# Substitutions in a minibinder against a Halostella HalOD1 domain

The target is a HalOD1 output domain-containing protein from Halostella.

Target sequence: MSSRNTLGTDASPFDYEMEPTERFSEAVIEAVTTVSDYEPVGVAGEDSRALSPLYDFVDPDALNALLGQTPDASKGADRLRFDYGEFAVTVESTGSVRVRPR

Starting binder: PSEEEIRREAEREARILVRAMNLAIQFVKQGQSVEELIPWFVNAVRAIKAAEPYISEEVKRQMREAAERFLKYVKDPEKRRELEEAMN

The predicted pose of the binder on its target:
Amino acid sequence: MSSRNTLGTDASPFDYEMEPTERFSEAVIEAVTTVSDYEPVGVAGEDSRALSPLYDFVDPDALNALLGQTPDASKGADRLRFDYGEFAVTVESTGSVRVRPR
Amino acid sequence: PSEEEIRREAEREARILVRAMNLAIQFVKQGQSVEELIPWFVNAVRAIKAAEPYISEEVKRQMREAAERFLKYVKDPEKRRELEEAMN
């Protein structure tokens, strides 16, 4: 089964399906970047908006540790939720990241 | 693996464990249940304590202090006791 990402309406949550070997912290950044139309940190130019780095909101190494690093290795929490700027992020250890407006 | 390599990895894992406990506290203060993580924390502490001769006294103190802070938020007495026992 190939994974896929679901794009809903403006008010709908966005679901990002992780690869089994993808790290949770990386998936969160990818999912929020996709929803926000912002550039990832370190890519933005002078006139473009940059997404605030994940570590402004949660410790990425700690997040990965609590969830078990990747979906195929996961032995941690079943899911975690946190705010990423104006977004509410839910990460399922089974390999799903959900992003919605706060 | 060399003795130095074992020490480096053990201290790295111990520092990550401390940061994970701090993040778990952050999530509990936000209203999330993190008690499902307790078996993971117990296993992590046990693995780190098996490498205890390779871990500095400062890192061990940081682990104890982080665990004591986190334990204040653990409501299930069985899970609290399990983690306390692993830390001893």

All structures and effects described here are computed by a structural model, and none has been verified by measurement.

## 1. A20L

Binder Ala20, in helix 1, packs against the target's Leu66. The complex bearing A20L is predicted to be far looser than that of the template, the best design so far and at this point the starting binder.

The mutant has no reliable docking position. Leucine suits a hydrophobic neighbor chemically, so the likely problem is size: helix 1 seems to lie too close to the target here to admit it.

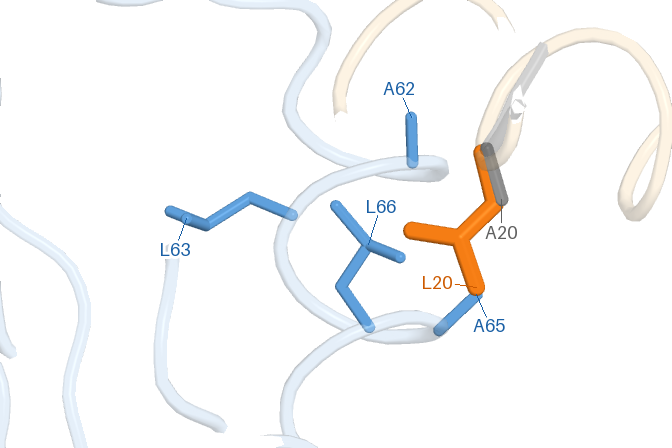
A20L overlaid on the template's pose near target Ala62, Leu63, Ala65 and Leu66, with the old side chain gray, the new one orange and target residues blue. These views use one predicted model apiece and draw its polar contacts as dashes; the discussion ignores those that don't recur across predictions.

## 2. A20W, Q26I, W40M

In the binder, Ala20 touches target Leu66, Gln26 hydrogen-bonds to the backbone of target Phe57, and Trp40 in helix 2 rests on target Ala65. This mutant classifies as strongly affinity-reducing in the prediction.

Again no convincing complex forms. Tryptophan probably crowds a site that could not take leucine, and isoleucine has no side-chain hydrogen bond to offer, but the three effects cannot be separated.

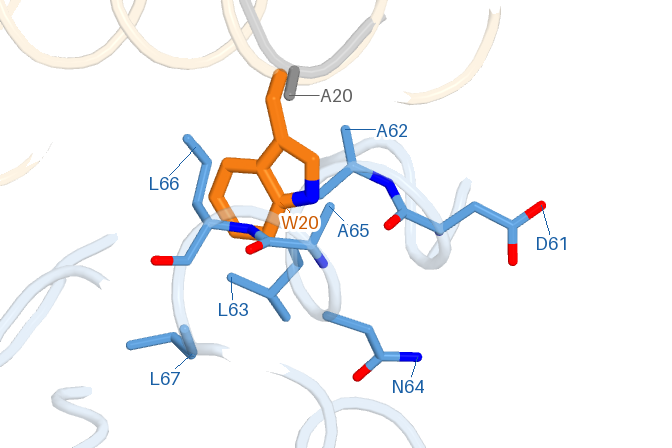
A20W overlaid on the template's pose, beside target residues Asp61 through Leu67.

## 3. A20W, F27V, F41V

Binder Ala20 and Phe41 both touch target Leu66, while Phe27 in helix 1 lies against target Val58, Leu80 and Phe82. The substitutions together sharply reduce predicted affinity.

The model cannot place this binder with confidence. The mutant adds bulk where space seems scarce and replaces two aromatic rings with valines that probably fall short of their partners. Either could be enough.

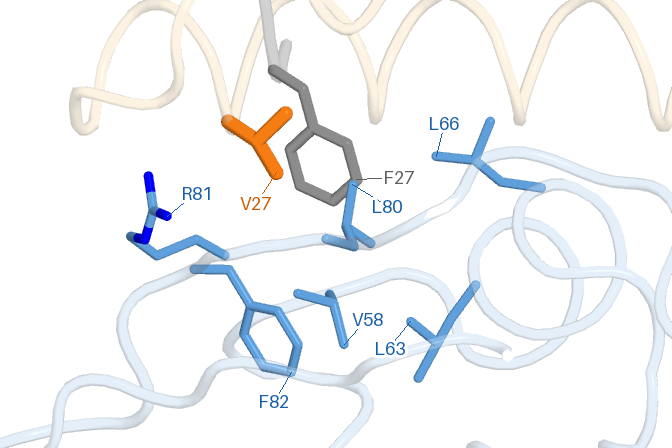
F27V with target Val58, Leu63, Leu66, Leu80 and Phe82.

## 4. F27W, E36W, W40L

Binder Phe27 sits on the target's Val58, Leu80 and Phe82, and Trp40 on its Ala65; Glu36, in helix 2, has no stable partner. The sequence containing all three substitutions is modelled to bind much more loosely.

Trp27 keeps Leu80 but trades Val58 and Phe82 for Leu63 and Leu66. Trp36 reaches target Leu67, Asp78, Leu80 and Ser93, while Leu40 only grazes Leu66. Binder Gln26 also loses its hydrogen bond. The large rings may gain their contacts by shifting the binder out of a better fit.

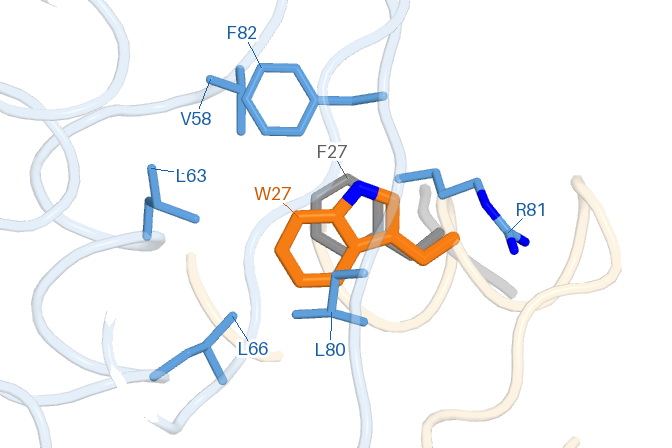
F27W among target Val58, Leu63, Leu66, Leu80 and Phe82.

## 5. Q30Y

Binder Gln30, in helix 1, just brushes target Arg81. Q30Y is expected to weaken binding considerably.

Locally the tyrosine looks attractive, packing along target Arg81, Phe82 and Asp83 and hydrogen-bonding to the Asp83 backbone. However, binder Phe27 leaves target Val58, and binder Arg19 no longer packs on target Asp61. Accommodating the ring may disturb the seating of the whole helix.

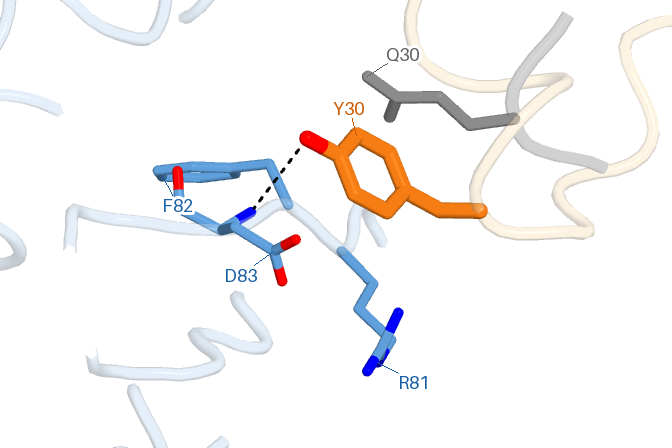
Q30Y alongside target Arg81, Phe82 and Asp83.

## 6. L37V, A47V, V74I

Binder Leu37, in helix 2, packs on target Leu66 and Ala77; Ala47 in the same helix and Val74 in a loop have no lasting target contacts. Relative to the template, these substitutions make the predicted interaction neither stronger nor weaker.

None of the new side chains holds on to the target. In helix 1, Ile16, Ala20 and Ala24 pick up target Asp61, Ala62 and Leu66 respectively, while the Gln26 hydrogen bond and some packing go. Gains and losses may simply cancel, and the template stays.

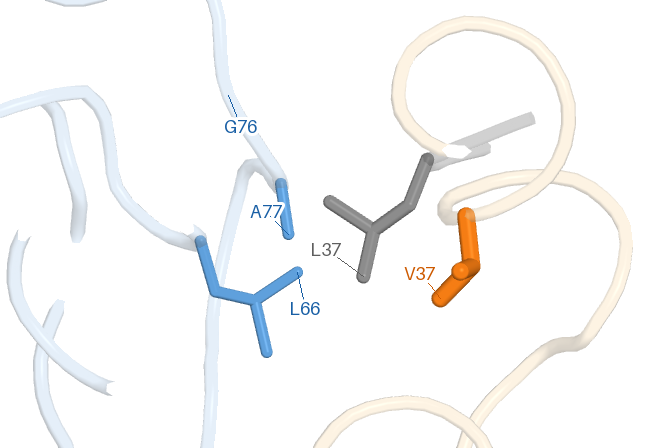
L37V near target Leu66, Gly76 and Ala77.

## 7. S33E

Binder Ser33 lies in the loop between helices 1 and 2, without a steady target contact. The complex bearing S33E is predicted to be tighter than the template's, and this mutant becomes the new template.

Glu33 does not engage the target either. Binder Ile16 now packs on target Asp61, Ala20 moves from Leu66 to Ala62, and Ala24 takes up Leu66. Much the same gains appeared in the previous mutant without benefit, so the contacts do not explain the result. An indirect effect through the loop is possible.

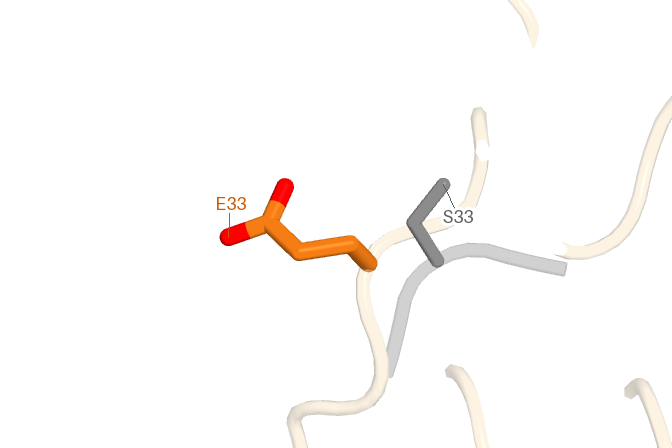
S33E, with no target residue near enough to be drawn.

## 8. R19V

Binder Arg19, in helix 1, forms salt bridges with target Asp59 and Asp61. The predicted classification for R19V is strongly affinity-reducing.

Val19 packs on Asp59 and Ala62 but has no charge to offer the carboxylates. As this is the only substitution, the lost salt bridges are the natural explanation.

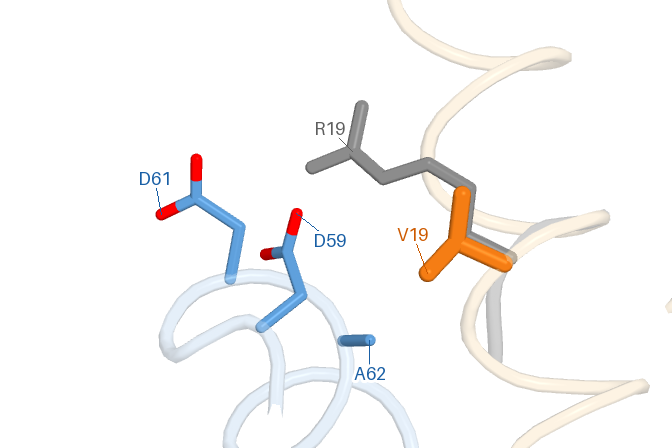
R19V facing target Asp59, Asp61 and Ala62.

## 9. L23Y, A24V, E33Y

Binder Leu23 nestles among target Val58, Ala62, Leu63 and Leu66, its neighbor Ala24 touches Leu66, and Glu33 has no regular partner. These substitutions greatly reduce computed affinity.

No dependable binding mode emerges. Tyrosine would push a ring and a hydroxyl into a snug hydrophobic site, and valine adds bulk next door. Crowding is plausible, although the favorable Glu33 is removed as well.

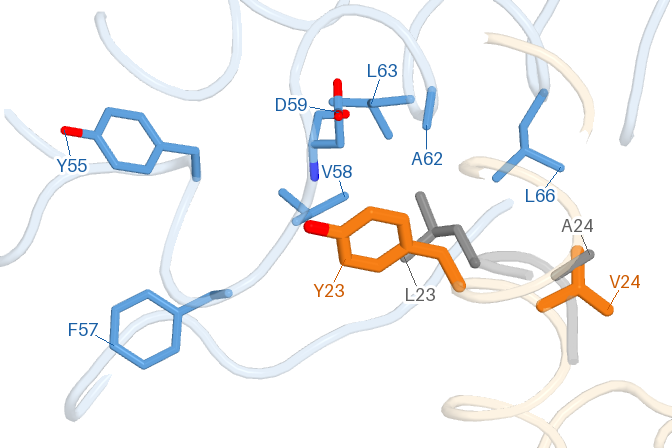
L23Y and A24V with target Phe57, Val58, Ala62, Leu63 and Leu66.

## 10. R19H, A24K, E36K

Binder Arg19 pairs with target Asp59 and Asp61, Ala24 packs on Leu66, and Glu36 skims Ala77 and Arg79. The sequence containing these substitutions is predicted to bind far more loosely.

Its position on the target is uncertain. Histidine is shorter than arginine and mostly neutral, Lys24 brings charge to a hydrophobic contact, and Lys36 puts positive charge near a target arginine. Any of these could contribute.

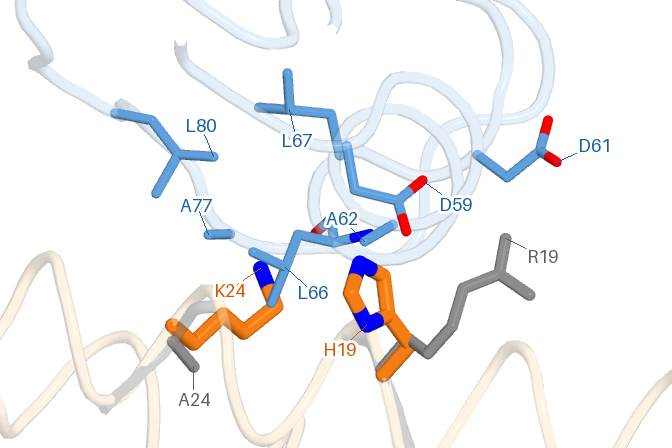
R19H and A24K overlaid on the template's pose, near target Asp59, Asp61, Ala62 and Leu66.

## 11. Q32M, P39G, W40M

Binder Gln32, in the loop, hydrogen-bonds to the backbone of target Arg79 and Arg81 and packs on Leu80. Trp40 in this template packs on Ala65 and Leu66 and bonds to the Ala65 backbone; Pro39 has no stable contact. The substitutions are expected to weaken binding.

Met32 retains only Leu80, and Met40 only Leu66. Binder Glu36 also comes close to the like-charged target Asp78. Losing the hydrogen bonds to the target's strand is a reasonable suspect, and glycine may loosen helix 2.

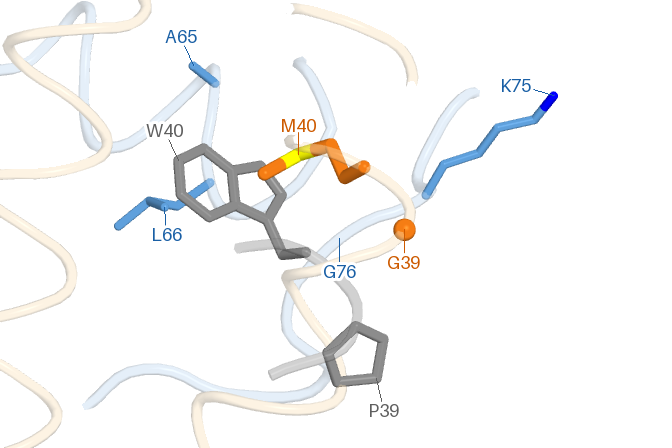
W40M and P39G near target Ala65, Leu66, Lys75 and Gly76.

## 12. I16H, R19K, W40I

Binder Ile16 packs on target Asp61, Arg19 bridges Asp59 and Asp61, and Trp40 covers Ala65 and Leu66. Relative to the template, these substitutions make the modelled interaction much weaker.

His16 makes only glancing contact, Lys19 keeps the salt bridge to Asp61 but not to Asp59, and Ile40 turns to target Gly76 and Ala77. Lysine may be less able than arginine's broad guanidinium group to span both aspartates, but its share of the loss is not isolated.

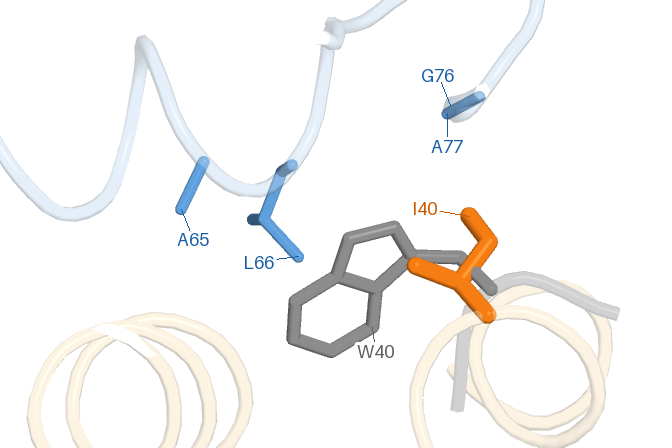
W40I with target Ala65, Leu66, Gly76 and Ala77.

## 13. Q26R, I38F, W40M

Binder Gln26 now only brushes target Phe57, Ile38 in helix 2 has no steady partner, and Trp40 lies on Ala65 and Leu66. The complex bearing these substitutions is predicted to be tighter than the template's, and all three are carried forward.

Arg26 hydrogen-bonds to the Phe57 backbone, perhaps helped by its longer reach. Flexible Met40 settles between target Leu66, Asp78 and Leu80, and binder Glu36 gains a salt bridge to target Arg81. Phe38 stays clear of the target. No single substitution can take the credit, especially as W40M also appears in two mutants that fared worse.

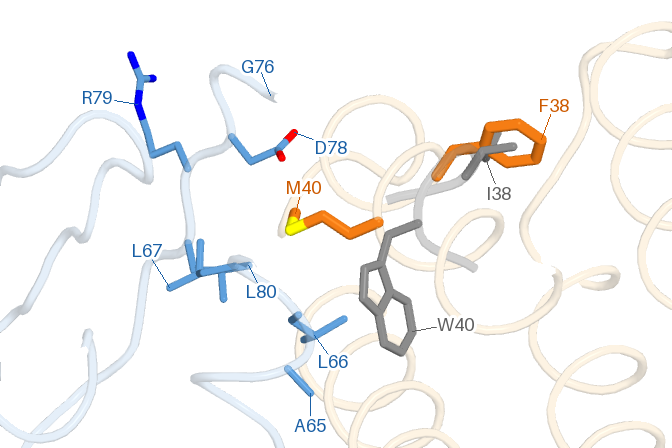
W40M and I38F with target Ala65, Leu66, Asp78 and Leu80.

## 14. E36Y

Binder Glu36 makes the new salt bridge to target Arg81. E36Y is classed as affinity-reducing by the model.

Tyr36 barely reaches target Asp78 and Arg79. Binder Leu37 gains packing on Leu80, but this apparently does not replace the charge pair.

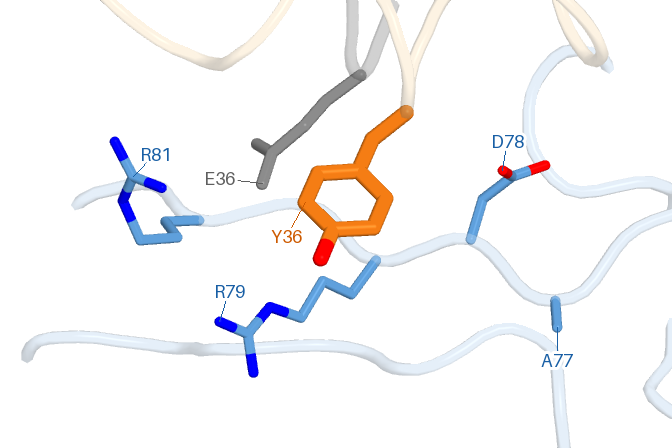
E36Y beside target Ala77, Asp78, Arg79 and Arg81.

## 15. L37V

Binder Leu37 has only marginal contact with target Leu80 in this template. The L37V substitution reduces predicted affinity.

Val37 is just as marginal, and binder Gln32 shifts from packing on Arg81 toward Arg79 and Leu80. The contacts offer little explanation. Valine is a poorer helix former than leucine, a cost that the different background and companion substitutions of mutant 6 could have masked.

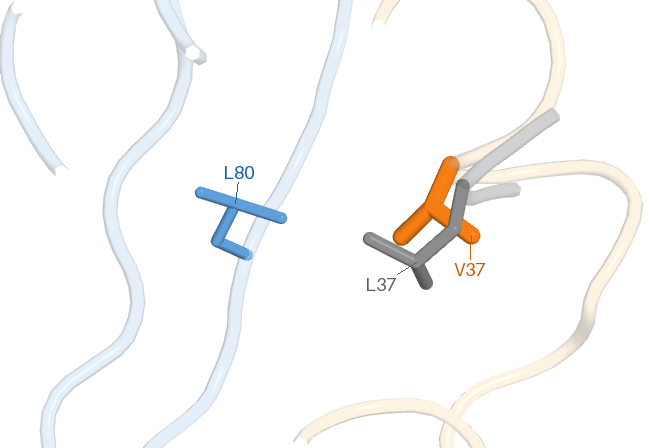
L37V near target Leu80.

## 16. R19A

Binder Arg19 still bridges target Asp59 and Asp61. The sequence containing R19A is computed to bind much more loosely.

Ala19 scarcely touches Asp59 and Ala62, and the distant salt bridge from binder Glu36 to target Arg81 disappears too. Together with R19V, this suggests that the arginine's charge and reach anchor the binder.

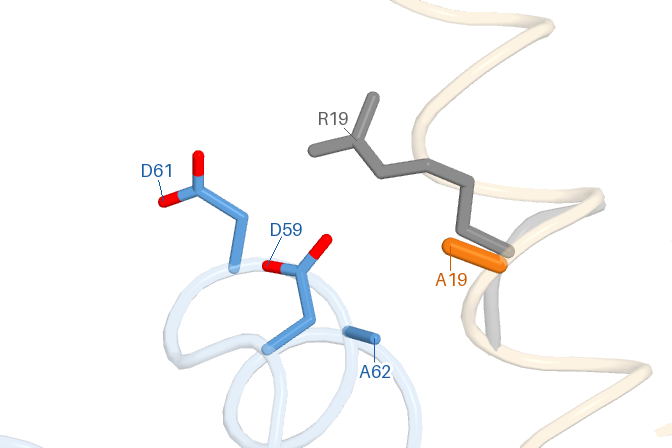
R19A opposite target Asp59, Asp61 and Ala62.

## 17. I16H

Binder Ile16, a turn from Arg19, packs on target Asp61. I16H is expected to weaken binding markedly.

His16 only grazes Asp61 and Ala65. Isoleucine may fit this edge better and shield the neighboring salt bridges from water, although the loss is large for so small a change in contacts. This substitution alone could account for mutant 12, leaving lysine at 19 an open question.

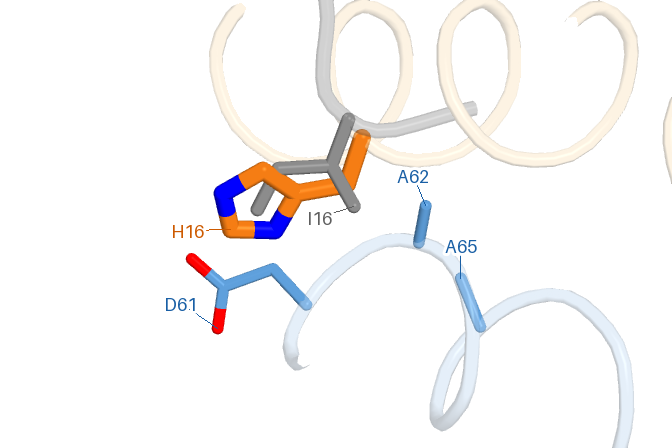
I16H with target Asp61, Ala62 and Ala65.

## 18. R19F, R26N, M40R

Binder Arg19 pairs with target Asp59 and Asp61, Arg26 bonds to the Phe57 backbone, and Met40 packs on Leu66, Asp78 and Leu80. Relative to the template, these substitutions make the predicted interaction far weaker.

The model finds no trustworthy arrangement. Phenylalanine cannot form salt bridges, asparagine may be too short to reach Phe57, and Arg40 would put charge between two leucines. Losing Arg19 would probably suffice.

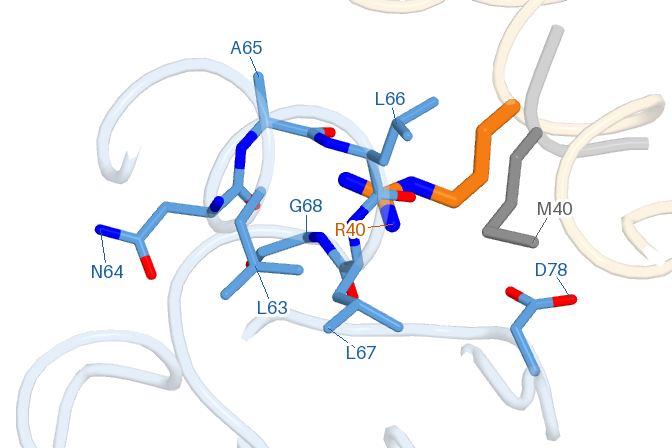
M40R overlaid on the template's pose, near target Ala65, Leu66, Leu67 and Asp78.

## The best design

Mutant 13 is the best overall. It carries Q26R, S33E, I38F and W40M, has a confidently modelled interface, and is predicted to bind more tightly than the starting binder.

Final binder: PSEEEIRREAEREARILVRAMNLAIRFVKQGQEVEELFPMFVNAVRAIKAAEPYISEEVKRQMREAAERFLKYVKDPEKRRELEEAMN

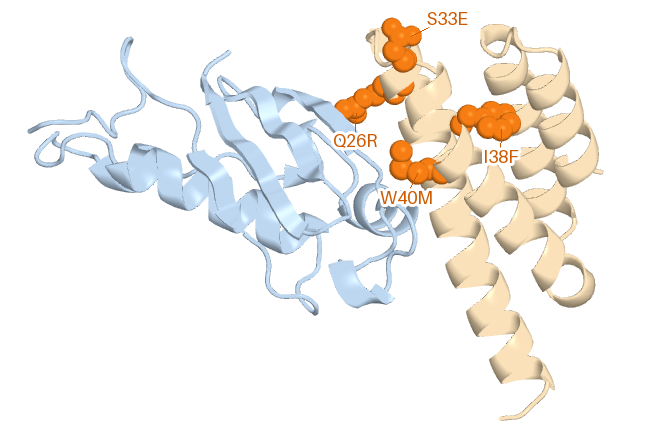
The final complex, with the target pale blue, the binder pale orange and side chains that differ from the start as orange spheres.

## What the target wants from a binder

The predictions favor a close hydrophobic fit over the target's Val58, Ala62, Leu63, Leu66, Leu80 and Phe82. The binder supplies it with small alanines at 20 and 24, leucine at 23, phenylalanine at 27 and methionine at 40. Of these, only the preference for a small residue at 20 is tested by a single substitution.

Around that patch, the predictions favor polar anchors. The clearest is binder Arg19 against target Asp59 and Asp61, with Ile16 packed alongside. Binder Glu36 pairs with target Arg81, while Arg26 and Gln32 hydrogen-bond to the backbone at Phe57 and Arg81. Glu33 and Leu37 are also preferred, for reasons their contacts do not reveal.

The things to avoid are extra bulk on the contact face of helix 1, uncharged residues in place of either salt-bridging side chain, and histidine at 16. New aromatic contacts also deserve caution: as Tyr30 shows, they can accompany much weaker predicted binding.